Client: My target is a GerMN domain-containing protein from Micrococcaceae: MTVYYVAIGDNGTSGPITGCGDSLVATTTAPVRFTDQVGPSIRTLLANKNRAVGLSGLVNVLYQSNLTYLGGELDGSTITIYLSGQFMLSGVCDIPRAKAQLEFTAMAASGATNARVFVNGRPIDDVLSLK

The starting antibody Fv, numbered sequentially along each chain, is: VH: QVQLQESGAGLVKPSETLSLTCGVAGGSVKFYSWSWIRQPPGKGLEWIGEILRAGTANYNPSLKSRVTISVDTSKSQFSLKLSSVTAADTAVYYCARIDVSSSGYLGFGYWGQGTLVTVSS VL: DIQMTQSPSILSASVGDRVTITCRASQSISTMLAWYQQKPGKAPTLVIYDASKLESGVPSRFSGTESGTEFTLTISSLQPDDFATYYCQQHYTDVATFGQGTKLEIK

Predicted structure:
Amino acid sequence: MTVYYVAIGDNGTSGPITGCGDSLVATTTAPVRFTDQVGPSIRTLLANKNRAVGLSGLVNVLYQSNLTYLGGELDGSTITIYLSGQFMLSGVCDIPRAKAQLEFTAMAASGATNARVFVNGRPIDDVLSLK
Amino acid sequence: QVQLQESGAGLVKPSETLSLTCGVAGGSVKFYSWSWIRQPPGKGLEWIGEILRAGTANYNPSLKSRVTISVDTSKSQFSLKLSSVTAADTAVYYCARIDVSSSGYLGFGYWGQGTLVTVSS
Amino acid sequence: DIQMTQSPSILSASVGDRVTITCRASQSISTMLAWYQQKPGKAPTLVIYDASKLESGVPSRFSGTESGTEFTLTISSLQPDDFATYYCQQHYTDVATFGQGTKLEIK
């Protein structure tokens, strides 16, 4: 099962570049059922309450957020996931990092090339006030 | 269009607490991150701190022991308190909105007009 | 804290001149740098964000570039409206810092 964490300031060297000059880095966790990887992957990400990801130097910016996975749907090449709850983020750059962690985890779990995230029924860009 | 307006007492006595409010019109205070910046007369800009959405605050280390920034969503306002003031705290105080995108930091795109606070006995 | 060292402190120039203002960061800040313009008695206004991107409504004679930890604001042909004080500002960490400012004044 693949979950994405952040290499701060890595500038895309270790994975896809994200806001503030960071890299998204895939990590592998214990296997789960083959038929639905999206729920288990997102729940694993949201359950990690540690900022530091072991000794990897990677960070989880969602570690203090209180979010719950409600479901998802794959339509064509787009995975949509639905969450409820509240973000708790420590820095301005954690805002785009949080979005990227959720989107890349959902895409890896579904094979999708695009992601949409809804939180409390609203698009994540509105919830996070991204421009 | 978002509009910001600072308000509060323009004169504060030494050792007391400076207290300012920034009123937010044309947008939701709850969904954005906000900052306070000051400028002593004739001098440069000094970042005081910020409050992120969901209530996490970050402060200038030189002021951290004296500063509190908070949000009141019911009044569409955020505020600054700076305790134990001295003449060195005399400045124009600005409130601002912090803007970000998926691709990075966008800066302080919206500023209040500023309000002068004088610390004098 | 990341220190932003801005130079020059004062720059005298004439209308039509090409001017350059520099900010050096004490460590890598990626592209997390903004430039502000401030006229006397007014709030600062955003000119450049993300090191090189022009804010909406800002004239195209303004540009920003970066090389390592050195950031440059350039005005290609100075206009009367451009005489002001300019500040750089980083927000790469949870502590933002401004440069000391550059006063651009008429020669």

Where do they meet?

Consultant: Heavy CDR-H2 lies along the target's L89 to G91 loop. Heavy CDR-H3 reaches the target's helical V92, I95 and K99 and its terminal L130 and K131, while the light chain touches target C20 and V92. All structures and binding effects here are computed estimates, not measurements.

Client: For the first round, how does binding shift, if at all, with heavy Y110Q?

Consultant: It is predicted to stay about level. This CDR-H3 tyrosine only grazes target K131, and glutamine makes no lasting contact. Heavy S102 also loses its hydrogen bond to target K99, at no apparent cost. The starting design remains the parent.

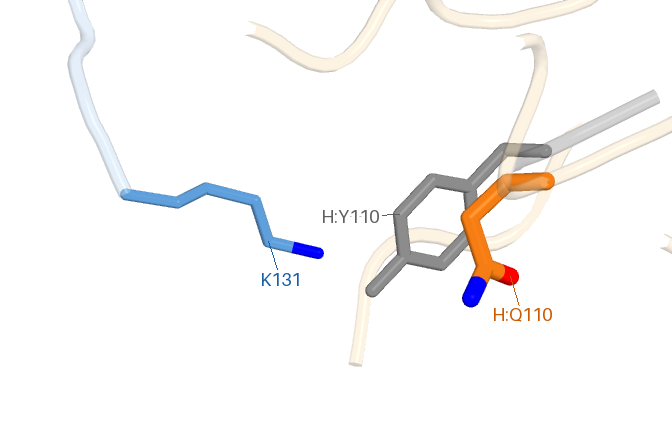
Heavy Y110Q beside target K131, with the old side chain gray, the new one orange and the target blue. Only one of the repeated predictions is pictured each time, with dashes for its possible hydrogen bonds; the discussion ignores those that don't recur across predictions.

Client: Would heavy Y32R, S101D and L106F together hurt the grip?

Consultant: Yes, predicted binding weakens sharply. In the parent, heavy Y32 rests on target S129, heavy L106 rests on target K131, and heavy S101 brushes the same tail. The variant cannot be placed reliably, and no single mutation can be blamed.

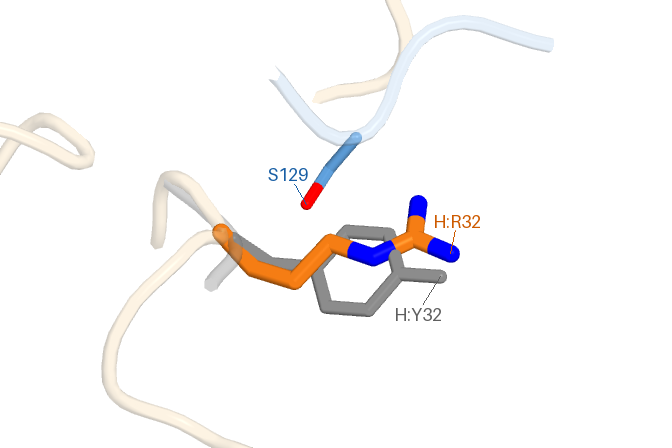
Heavy Y32R near target S129, with the variant laid onto the parent's pose.

Client: I need a binder at least as good as the parent. Does heavy D99E clear that bar?

Consultant: Yes, it is predicted to surpass it, and becomes the parent. Both acids pack against target K131 and form a salt bridge with it. Heavy S101 now also packs there, while heavy R53 stops packing against target V127. Glutamate's extra length may seat CDR-H3 better around the lysine.

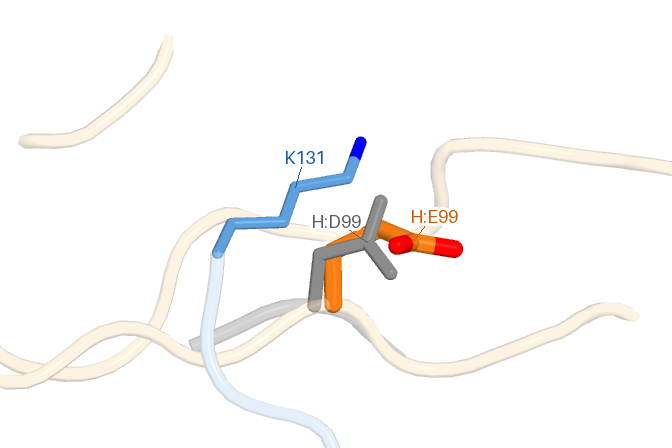
Heavy D99E beside target K131.

Client: How does binding shift with heavy L106V?

Consultant: Hardly at all in the prediction, so the parent stays. The smaller valine still lies against target K131. Heavy E99 loses its packing there, and heavy T56 and N58 lose hydrogen bonds to the target backbone, so the contacts don't readily explain the tie.

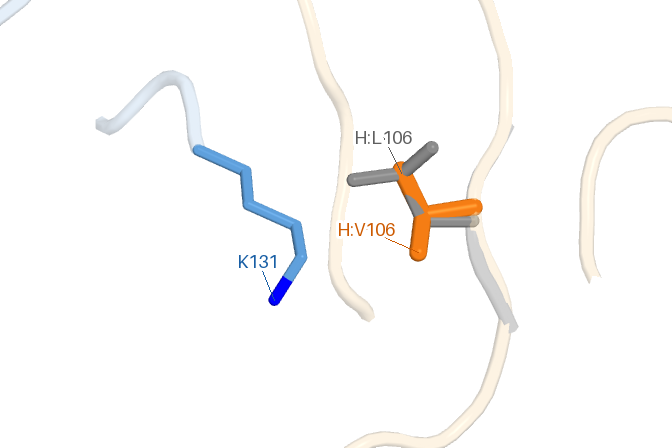
Heavy L106V beside target K131.

Client: Would heavy S102Y hurt the grip?

Consultant: Yes, it is expected to weaken it greatly. This CDR-H3 serine hydrogen-bonds to target K99, whereas the variant has no dependable pose. The ring is probably too bulky to fit against the helix.

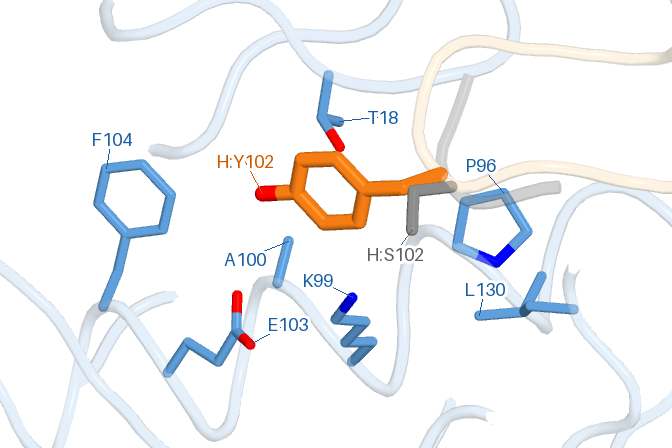
Heavy S102Y among target P96, K99, A100 and L130.

Client: Is heavy S103M at least as good as the parent?

Consultant: Yes, it is predicted to match it, but is not kept. Either residue bonds to target C20 backbone to backbone, which may be why the side chain matters little.

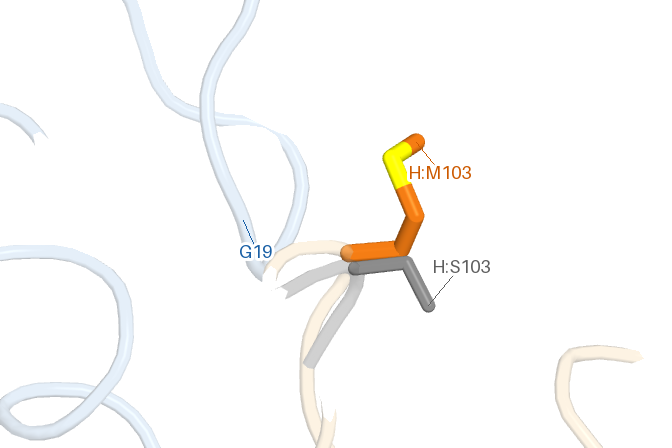
Heavy S103M near target G19.

Client: Which way does binding move, if at all, with heavy V100E?

Consultant: Steeply downward, by prediction. This CDR-H3 valine nestles against target I95 and L130 and shares a backbone hydrogen bond with target K131. Glutamate leaves the pose uncertain, plausibly because burying a charge among hydrophobic side chains is costly.

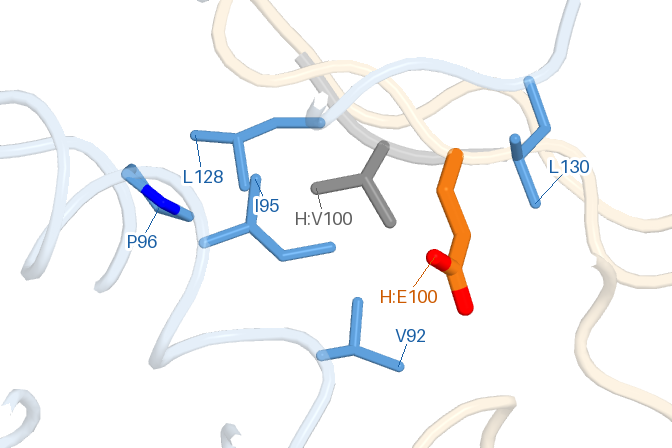
Heavy V100E among target I95, P96 and L130.

Client: Would heavy G104M loosen the hold?

Consultant: Yes, modelled binding is far weaker. The glycine, in CDR-H3, skims target G19, C20 and P96, and with methionine no trustworthy arrangement emerges. There may be no room for a side chain, or the loop may need glycine's backbone flexibility.

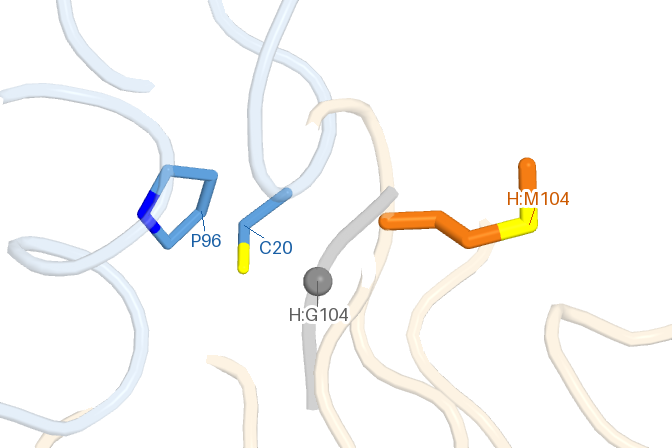
Heavy G104M near target C20 and P96.

Client: Does heavy G104V with light D94I meet the parent's standard?

Consultant: No, it is predicted to fall far short. Light D94, in CDR-L3, only brushes target S90 and G91, and the variant has no reliable placement. Losing the heavy glycine beside target C20 and P96 is again a suspect, though this round cannot separate the mutations.

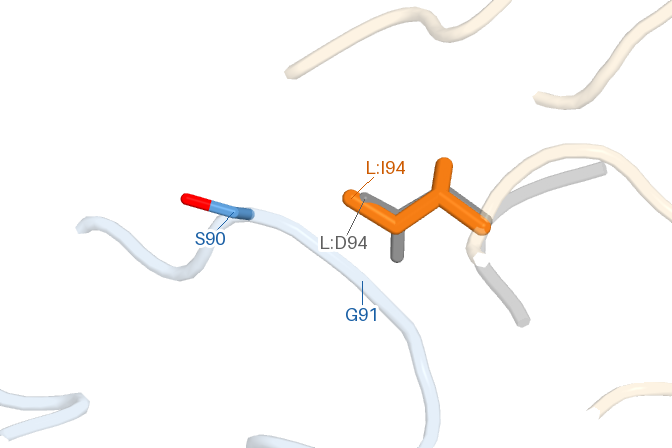
Light D94I near target S90 and G91.

Client: How does binding shift with heavy F31D, L52F and R53L?

Consultant: Upward in the prediction, making this the parent. Heavy D31, in CDR-H1, keeps the backbone hydrogen bond to target S129 and adds a salt bridge to target R122. Heavy F52 extends its packing from target S90 and G91 to V92. Heavy L53 gives up arginine's hydrogen bond to the target V127 backbone and only grazes target L128, where arginine packs. The gains presumably outweigh the losses, but credit belongs to the set.

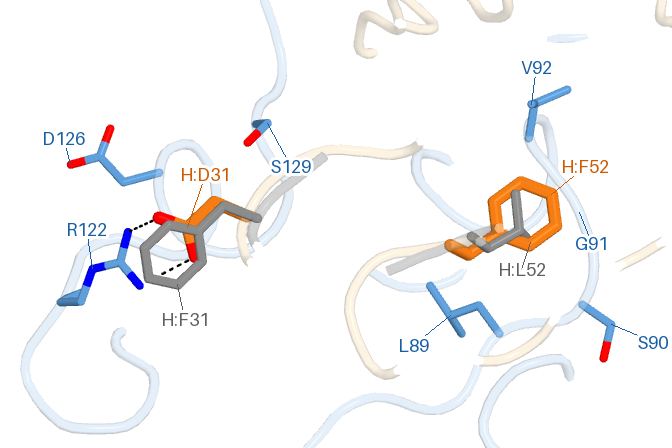
Heavy L52F and F31D with target S90, G91, V92, R122 and S129.

Client: Would heavy F52L with light S30G hurt the grip?

Consultant: No, predicted binding improves, and both carry forward. Leucine still covers target S90, G91 and V92, while light G30 drops serine's faint contact with target C20 and G21. Heavy L53 now packs against target I95, and heavy V100 against target P96. That suggests a snugger hydrophobic fit, which either mutation might allow.

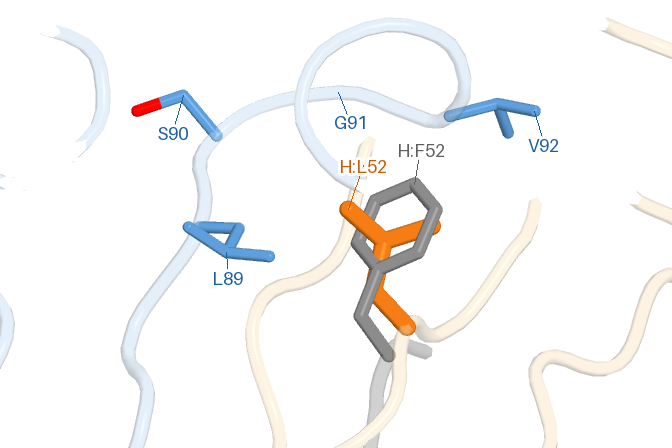
Heavy F52L beside target L89, S90, G91 and V92.

Client: Does heavy S101V at least equal this parent?

Consultant: No, its computed binding falls short. Serine and valine both lie against target K131, so the contacts don't explain the drop. A small polar group may simply suit that charged neighbor better.

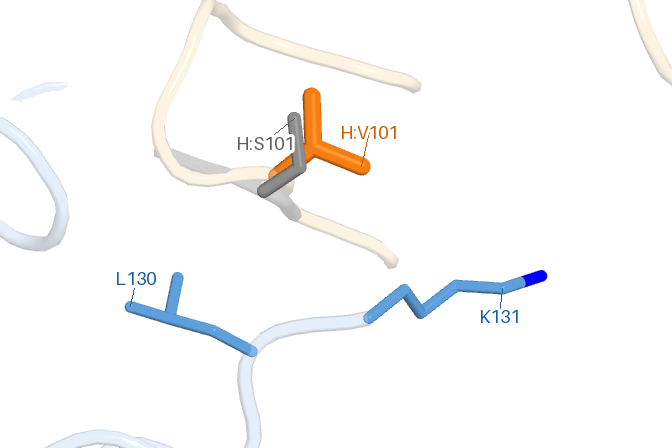
Heavy S101V beside target L130 and K131.

Client: Does binding shift with light M32V?

Consultant: It is predicted to rise, and this becomes the parent. Both side chains pack against target C20 from CDR-L1. The contacts show no gain, though compact valine may fit more easily than long, flexible methionine.

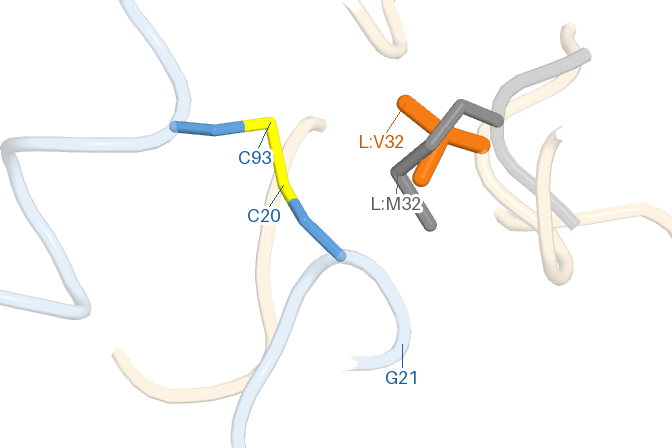
Light M32V near target C20, G21 and C93.

Client: Would heavy D31E, T56R and S102I weaken the hold?

Consultant: Yes, expected binding drops. Heavy E31 retains the links to target R122 and S129. Heavy R56 trades a hydrogen bond to the target L89 backbone for bonds to target Q64 and S90, plus packing against target M88 and S90. Heavy I102 packs against target P96 and K99 and bonds to the target G19 backbone, but loses serine's hydrogen bond to that lysine. The lost bonds may outweigh the additions, though no mutation is isolated.

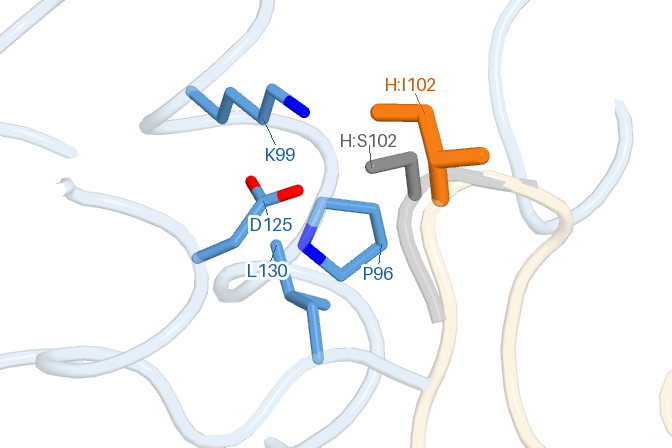
Heavy S102I among target P96, K99, D125 and L130.

Client: Does light V32Y clear the parent's bar?

Consultant: No, it is predicted to miss by a wide margin. Tyrosine keeps the packing against target C20, hydrogen-bonds to its backbone and reaches target C93, so the contacts alone would mislead. As with methionine, size may be the problem, with the ring crowding this corner more severely.

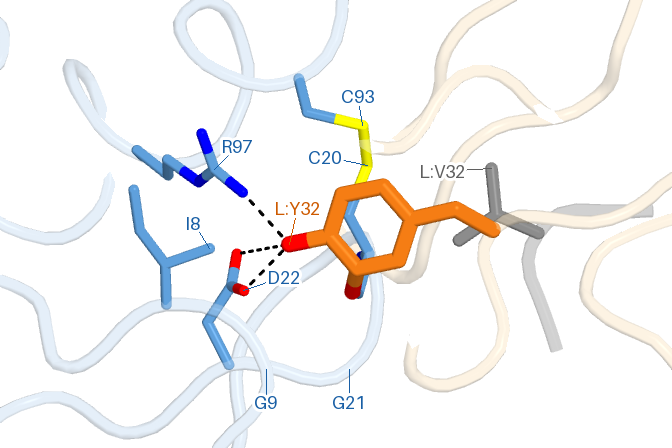
Light V32Y among target C20, G21, D22 and C93.

Client: How does binding shift with heavy A54M?

Consultant: Predicted binding is about unchanged, so the parent stays. This CDR-H2 alanine skims target F87 and M88. Methionine packs against both and target L89, and heavy T56 gains packing against target S90, all without evident benefit.

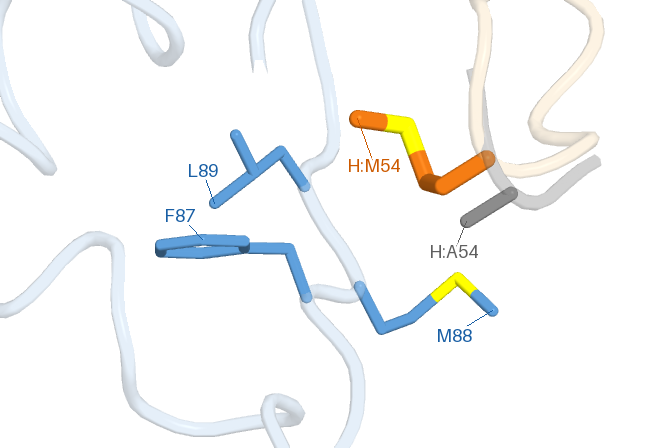
Heavy A54M beside target F87, M88 and L89.

Client: Which design is best overall?

Consultant: The one carrying heavy F31D, R53L and D99E with light S30G and M32V, predicted to bind far better than the start: VH: QVQLQESGAGLVKPSETLSLTCGVAGGSVKDYSWSWIRQPPGKGLEWIGEILLAGTANYNPSLKSRVTISVDTSKSQFSLKLSSVTAADTAVYYCARIEVSSSGYLGFGYWGQGTLVTVSS VL: DIQMTQSPSILSASVGDRVTITCRASQSIGTVLAWYQQKPGKAPTLVIYDASKLESGVPSRFSGTESGTEFTLTISSLQPDDFATYYCQQHYTDVATFGQGTKLEIK

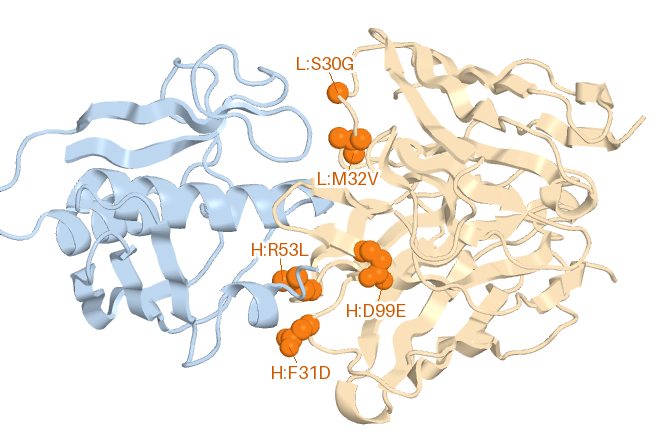
The final complex, target pale blue and binder pale orange, with side chains that differ from the start as orange spheres.

Client: So what does this target want from a binder?

Consultant: The predictions favor a hydrophobic center, with heavy V100 against target I95, P96 and L130, heavy L53 against target I95 and L128, and heavy L52 over target S90 to V92. Around it, they favor acids facing basic residues: heavy E99 at target K131 and, less certainly, heavy D31 at target R122. They also prefer serine at heavy 101 and 102, glycine at heavy 104, and compact light V32 against target C20.

They argue against an acid at heavy 100 and bulk at heavy 102, heavy 104 or light 32. Heavy 54, 103, 106 and 110 tolerate the single mutations tried, and extra contacts alone do not mean stronger predicted binding.